Biochemist: The target is orotate phosphoribosyltransferase from Deinococcus.

Target sequence: MPDQFRTAIADVLPSAEAVHERLAVLSNRDRLNVAEFFSGALPDVDVLIATPGAEALSHDLGALRGIPSVKVTSLAGHWTLVGSALHHPGDIRAARGPVRAAVISLELLAGQAEVAATVLATRRDWDVVAVAAAIERTDAAGHVHLSLLGVPVLTPVMLAGTPRGLVFERRIPHSA

Starting binder: ESDFDKELLKDLRKLLKKAKKRAKNKKALKEFMEFMKELMEDLGEDFKDYYDDDDFKAFFEFFEDFFDD

Predicted structure:
Amino acid sequence: MPDQFRTAIADVLPSAEAVHERLAVLSNRDRLNVAEFFSGALPDVDVLIATPGAEALSHDLGALRGIPSVKVTSLAGHWTLVGSALHHPGDIRAARGPVRAAVISLELLAGQAEVAATVLATRRDWDVVAVAAAIERTDAAGHVHLSLLGVPVLTPVMLAGTPRGLVFERRIPHSA
Amino acid sequence: ESDFDKELLKDLRKLLKKAKKRAKNKKALKEFMEFMKELMEDLGEDFKDYYDDDDFKAFFEFFEDFFDD
């Protein structure tokens, strides 16, 4: 468990706005704590795909795993993959079979960016083998959406929405 | 050239068929299909260019069939 990161989130509960602000300016220590957790828990992958805001986390994880990181971005309502590794054939290497990818996210809500990344990766014949999200909102549909696409979610921190704000989730997240 | 061509539609239909098989209730599947419709618009394709295309019609007919189950 990334205990430092979890404590940093706990310190600002139950405010969803404060959680979003903490994620936007996540300290190097807390970000590396999450990256180390993902490095230990993710299956082998050949490329990381950062969703908006997760670029530094994905970069740190990529440095730990020795693999490139690209990103999915939305401009004027259009999702696209961006990254120098996409233009250099030797930079994204699969030893066997199709390229395996993980999508890296700060907070999984409805899963728009994460599913967009999965679709764009599928277009390139990449297998998205996981979405790794630093936080999952169990009151949102993102986990269910990814489950329906056959993509497992890896997350160290699950938060549930209540009328009084966000709390740590005690239950197993949704099953599709 | 558009990334949202016939090959993309075929891949999406495969994913949506698998999603239908994985779904445990009609409500979750309906919400997912509505989510996917909005997402496809956000992937930057102009669906108007494809309204008369047979593969595009098949995609929307497949989408509509989820609401009859």

Every structure and binding outcome here is computed, and none is measured.

Binder Asp11, in helix 1, only grazes target Thr122. Sort Asp11 to Leu by prediction: stronger binder, weaker binder, or no change.

Structural biologist: A much stronger predicted binder, and our new baseline. Leucine nestles against target Val119, Thr122 and Arg123. Their nonpolar portions probably suit it better than a short, charged side chain that is costly to bury.

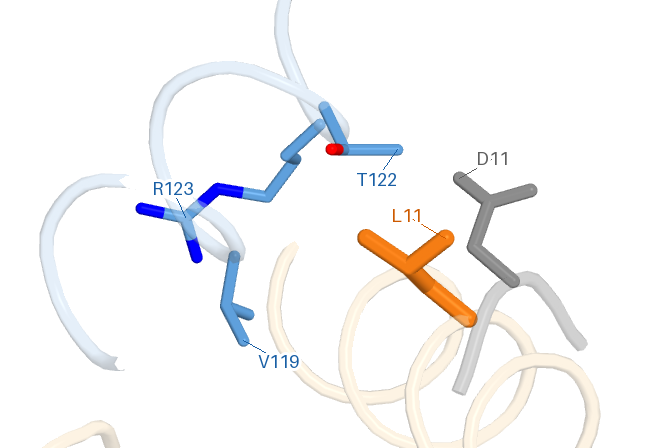
Asp11 to Leu beside target Val119, Thr122 and Arg123, with the old side chain gray, the new orange and target residues blue. Only one of the repeated predictions is pictured each time, with dashes for its possible hydrogen bonds; some don't hold up in repeat predictions, and the text doesn't count them.

Biochemist: Leu11 holds that patch, Phe32 in helix 2 lies against target His145, Leu148 and Leu149, and Glu41 brushes target Gly77 and His78. Do Leu11 to Phe, Phe32 to Lys and Glu41 to His improve or worsen predicted binding?

Structural biologist: They worsen it greatly, leaving no reliable pose. A charge against those leucines is a plausible cause, though the mutations can't be separated.

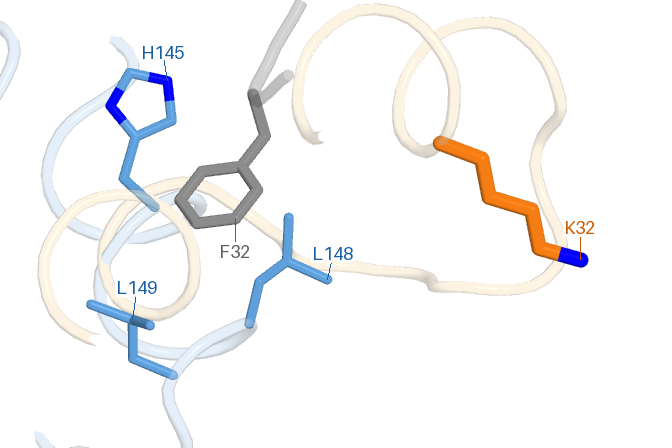
Phe32 to Lys, overlaid on the baseline pose, near target His145, Leu148 and Leu149.

Biochemist: Phe4 touches target Arg123, while Arg22 hydrogen-bonds to the target's Leu148 backbone and contacts Gly150. What consequence do Phe4 to Met, Arg22 to Met and Phe32 to Ile have?

Structural biologist: Predicted binding becomes far weaker, with no dependable placement. Methionine can't make arginine's hydrogen bond, and isoleucine lacks the flat ring; either loss could matter.

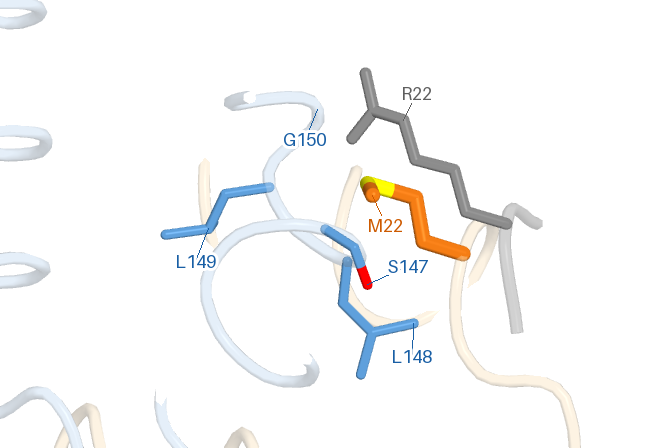
Arg22 to Met, overlaid on the baseline pose, near target Ser147, Leu148, Leu149 and Gly150.

Biochemist: Which bin for Phe32 to Tyr alone, at that same histidine and leucine patch?

Structural biologist: A far weaker predicted binder, again without a trustworthy pose. Only a hydroxyl is added, which suggests a snug, greasy site with little tolerance for extra length or polarity.

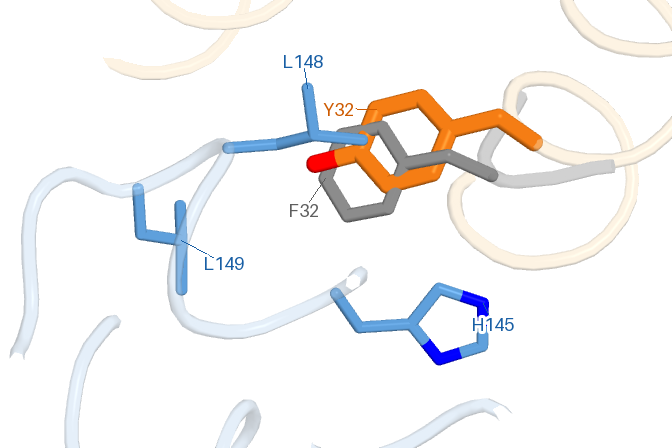
Phe32 to Tyr beside target His145, Leu148 and Leu149.

Biochemist: Leu39 in helix 2 rests on target Gln112, Val115 and Ala116; loop residue Asp46 has no lasting contact. Do Leu39 to Phe and Asp46 to Phe help or hurt?

Structural biologist: They hurt badly in the prediction. Phe39 touches target Trp79 and Ala116, and Phe46 reaches His78. But binder Asp42 loses its backbone hydrogen bond with Trp79, and Leu43 leaves target Ala116 and Leu120. The added bulk may unseat the end of this helix.

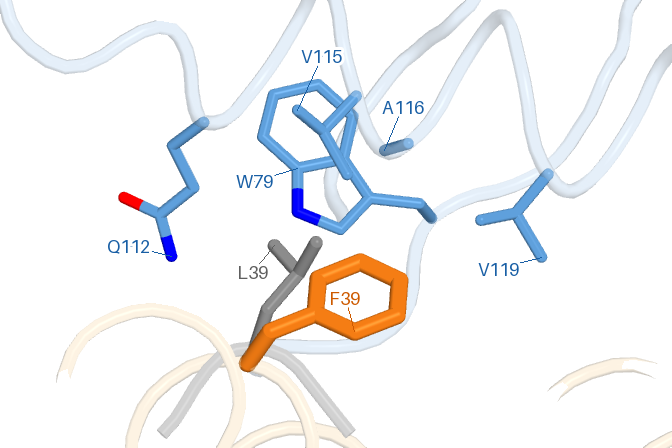
Leu39 to Phe among target Trp79, Gln112, Val115, Ala116 and Val119.

Biochemist: In helix 1, Leu8 leans on target Arg123 and Leu15 on target Leu149. What follows from Leu8 to Ala with Leu15 to Gln?

Structural biologist: Much weaker modelled binding. Ala8 still meets Arg123, but Gln15 only skims Leu148 and Leu149. Binder Asp5 gains a salt bridge to Arg123, while Leu11 loses that arginine and Asp42 loses its backbone bond. Removing nonpolar surface probably loosens the fit.

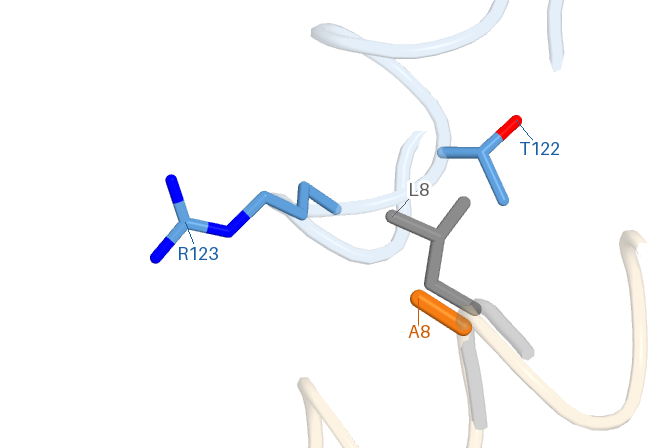
Leu8 to Ala near target Thr122 and Arg123, with the old binder overlaid on the new pose.

Biochemist: Take Leu8 again, on target Arg123, and the noncontacting Asp46. Which bin for Leu8 to Phe with Asp46 to Ser?

Structural biologist: A weaker predicted binder. Phe8 adds target Val119 while keeping Arg123, and Ser46 stays clear of the target. The contacts don't explain the decline.

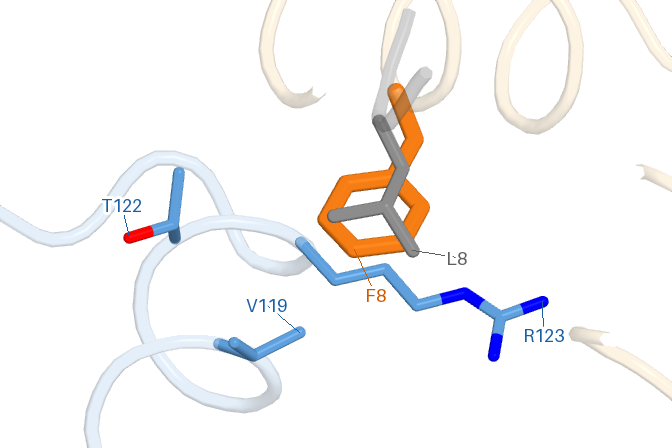
Leu8 to Phe near target Val119, Thr122 and Arg123, with the old binder overlaid on the new pose.

Biochemist: Loop residue Ala23 grazes target Leu148, Leu43 covers target Ala116, Val119 and Leu120, and Phe32 occupies its usual patch. Do Ala23 to Ile, Phe32 to Thr and Leu43 to Val improve or worsen things?

Structural biologist: They sharply worsen predicted binding, and no convincing pose emerges. Threonine and valine both shorten hydrophobic anchors and are poorer helix formers, though no single mutation can be blamed.

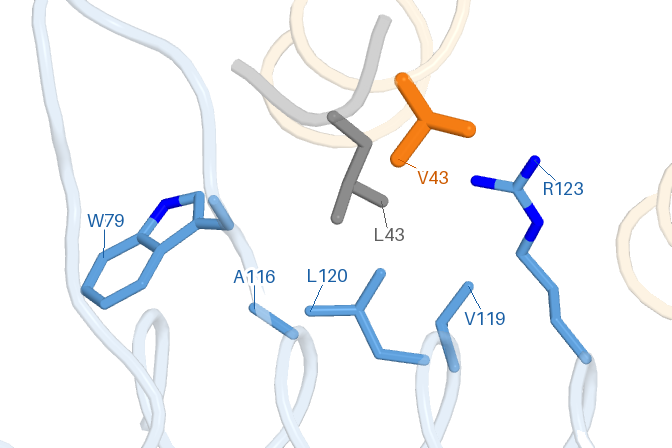
Leu43 to Val near target Trp79, Ala116, Val119, Leu120 and Arg123.

Biochemist: Phe4 contacts target Arg123, Leu12 target Val119, and Phe32 the patch around target His145. What do Phe4 to Leu, Leu12 to Phe and Phe32 to Leu do?

Structural biologist: Predicted binding weakens, and the pose shifts. Leu32 keeps the patch and adds target Val115, and Leu4 spreads to target Arg124 and Asp125, but Phe12 has no stable contact. Binder Arg22 loses its hydrogen bond, and Glu7 nears the like-charged Asp125. Shape seems to matter as well as greasiness.

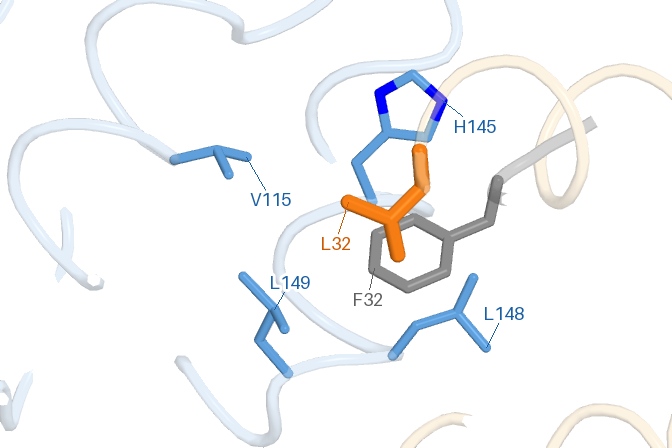
Phe32 to Leu beside target Val115, His145, Leu148 and Leu149.

Biochemist: Phe4 sits on target Arg123, and loop residue Gly44 makes a backbone hydrogen bond to target His78. How would you sort Phe4 to Gln with Gly44 to Ile?

Structural biologist: A stronger predicted binder, so both enter the baseline. Gln4 merely brushes Arg123, and Ile44 only grazes His78. Contacts don't account for the gain, but neither old interaction appears essential.

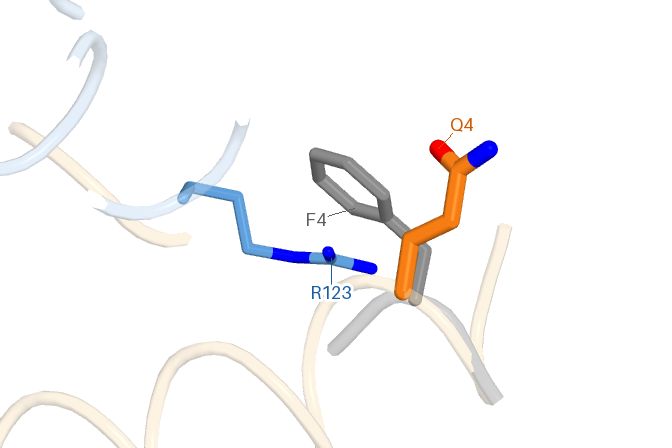
Phe4 to Gln beside target Arg123.

Biochemist: Leu8 still meets target Arg123, and loop residue Glu45 lightly touches target His78. Do Leu8 to Met and Glu45 to Asp improve or worsen binding?

Structural biologist: Neither; the prediction looks neutral, and the baseline stays. Met8 adds target Val119 and Asp45 hydrogen-bonds to His78. These conservative swaps may simply do comparable jobs.

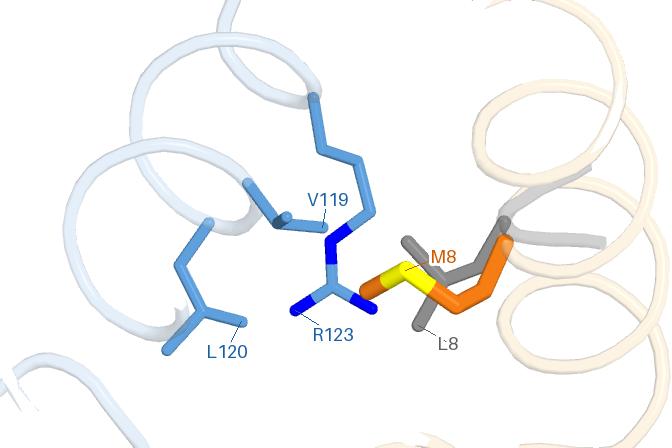
Leu8 to Met near target Val119, Leu120 and Arg123.

Biochemist: Glu41 skims target Gly77 and His78, Glu45 skims His78, and Phe59 in helix 3 has no steady target contact. What consequence do Glu41 to Lys, Glu45 to Asp and Phe59 to Leu have?

Structural biologist: Predicted binding becomes stronger, and all three join the baseline. Asp45 lies against His78, Lys41 and Leu59 make no lasting contact, and Leu39 loses target Ala116. The cause is unclear; reduced negative charge or altered packing within the binder might contribute.

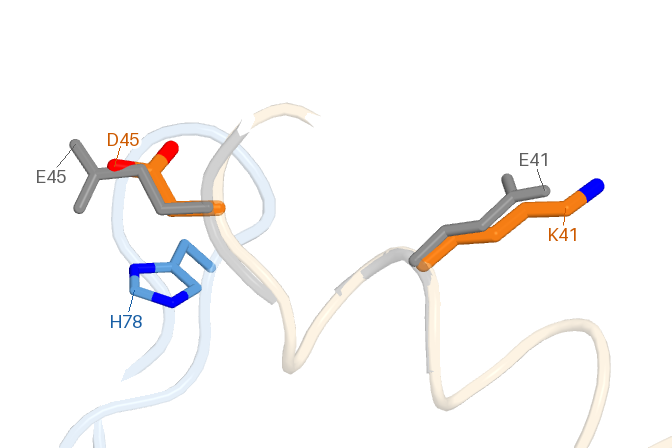
Glu45 to Asp and Glu41 to Lys near target His78.

Biochemist: Neither Glu38 in helix 2 nor loop residue Tyr50 steadily touches the target. Which bin for Glu38 to Pro with Tyr50 to Phe?

Structural biologist: A far weaker predicted binder. Neither new residue engages the target, yet Leu39 loses target Gln112. Proline lacks the backbone NH a helix needs, so it probably distorts this binding helix.

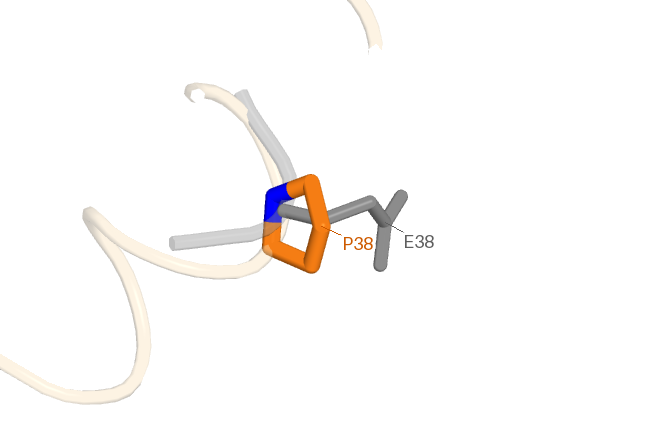
Glu38 to Pro, with no target residue close enough to draw.

Biochemist: Gln4 grazes target Arg123, and Tyr50 remains off the interface. Does Gln4 to Leu with Tyr50 to Phe help or hurt?

Structural biologist: Neither; predicted binding is about level, so we keep the baseline. Neither holds a target contact, though binder Asp5 now touches Arg123. Phe50 seems tolerated, which strengthens the suspicion against proline in the previous mutant.

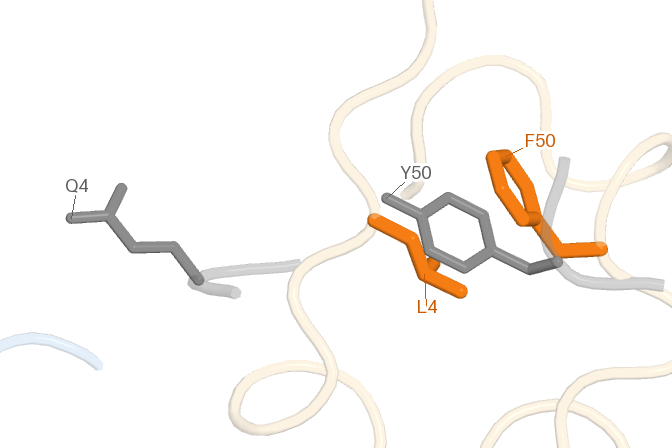
Gln4 to Leu and Tyr50 to Phe, with the old binder overlaid on the new pose and no target residue close enough to draw.

Biochemist: Leu15 now only brushes target Val119 and Leu149. What effect does Leu15 to Met have?

Structural biologist: Essentially none on predicted binding, and the baseline stands. Methionine makes fuller contact with both, perhaps offset by the cost of ordering a more flexible chain.

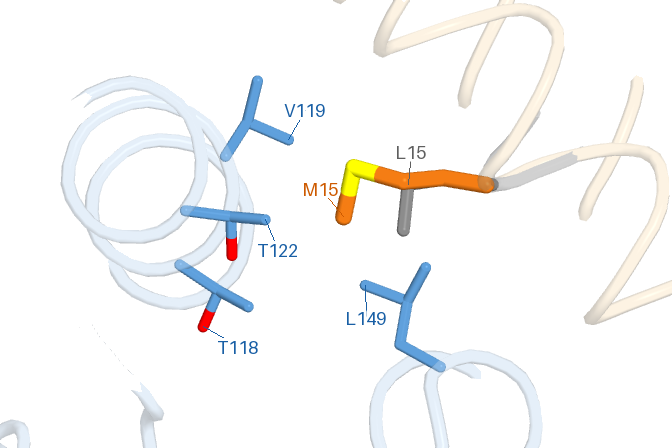
Leu15 to Met among target Thr118, Val119, Thr122 and Leu149.

Biochemist: Ala23 lightly touches target Leu148 and Ala176, and Ile44 grazes target His78. Sort Ala23 to Met with Ile44 to Gln.

Structural biologist: A much weaker predicted binder, with no reliable pose. Both mutants that enlarge Ala23 lose the pose, hinting at limited room, but both carry other mutations.

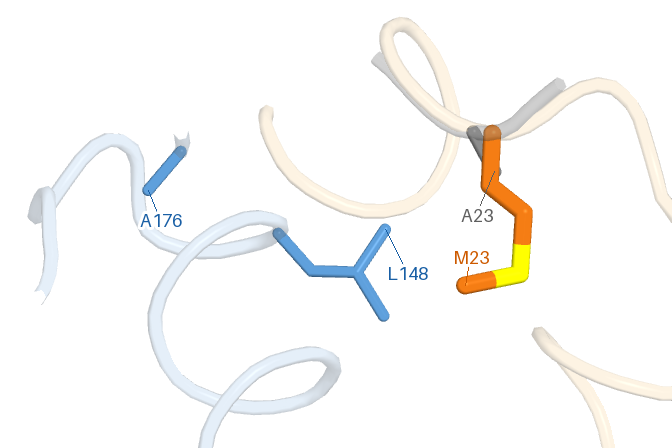
Ala23 to Met near target Leu148 and Ala176.

Biochemist: Which design comes out best overall?

Structural biologist: The baseline carrying Phe4 to Gln, Asp11 to Leu, Glu41 to Lys, Gly44 to Ile, Glu45 to Asp and Phe59 to Leu. It is predicted to bind far better than the start, with a confidently modelled interface.

Final binder: ESDQDKELLKLLRKLLKKAKKRAKNKKALKEFMEFMKELMKDLIDDFKDYYDDDDFKALFEFFEDFFDD

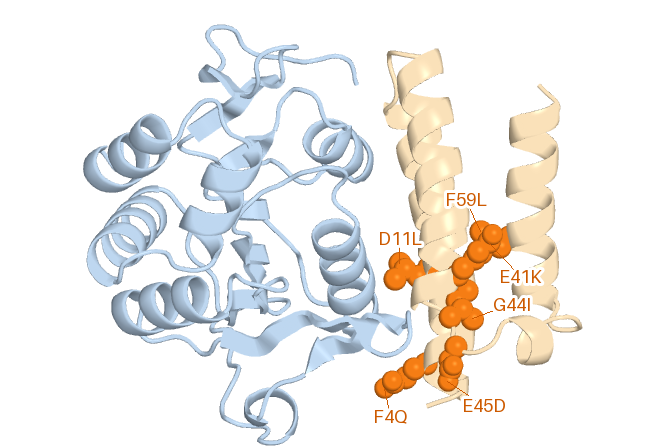
The final complex, with the target pale blue, the binder pale orange and side chains that differ from the start as orange spheres.

Biochemist: So what does this target want from a binder?

Structural biologist: The predictions favor two helices presenting well-fitted nonpolar side chains. On helix 1, leucines at 8, 11 and 12 cover target Val119, Thr122 and Arg123, with Leu11 the clearest gain. Methionine appears acceptable at 8 and 15.

On helix 2, they favor phenylalanine at 32 against target His145, Leu148 and Leu149; every mutant replacing it fares worse. Leucines at 39 and 43 cover the target from Gln112 to Leu120. Phe35 and Met36 also contact target Val115, but remain untested.

Around that core, the best model keeps hydrogen bonds from binder Arg22, Lys24, Asn25 and Asp42 to the target backbone at Leu148, Ala176 and Trp79.

The predictions argue against aspartate at 11 and even an added hydroxyl at 32. More tentatively, they disfavor proline within helix 2, larger residues at 23 or 39, and shrinking the interface leucines or making them polar.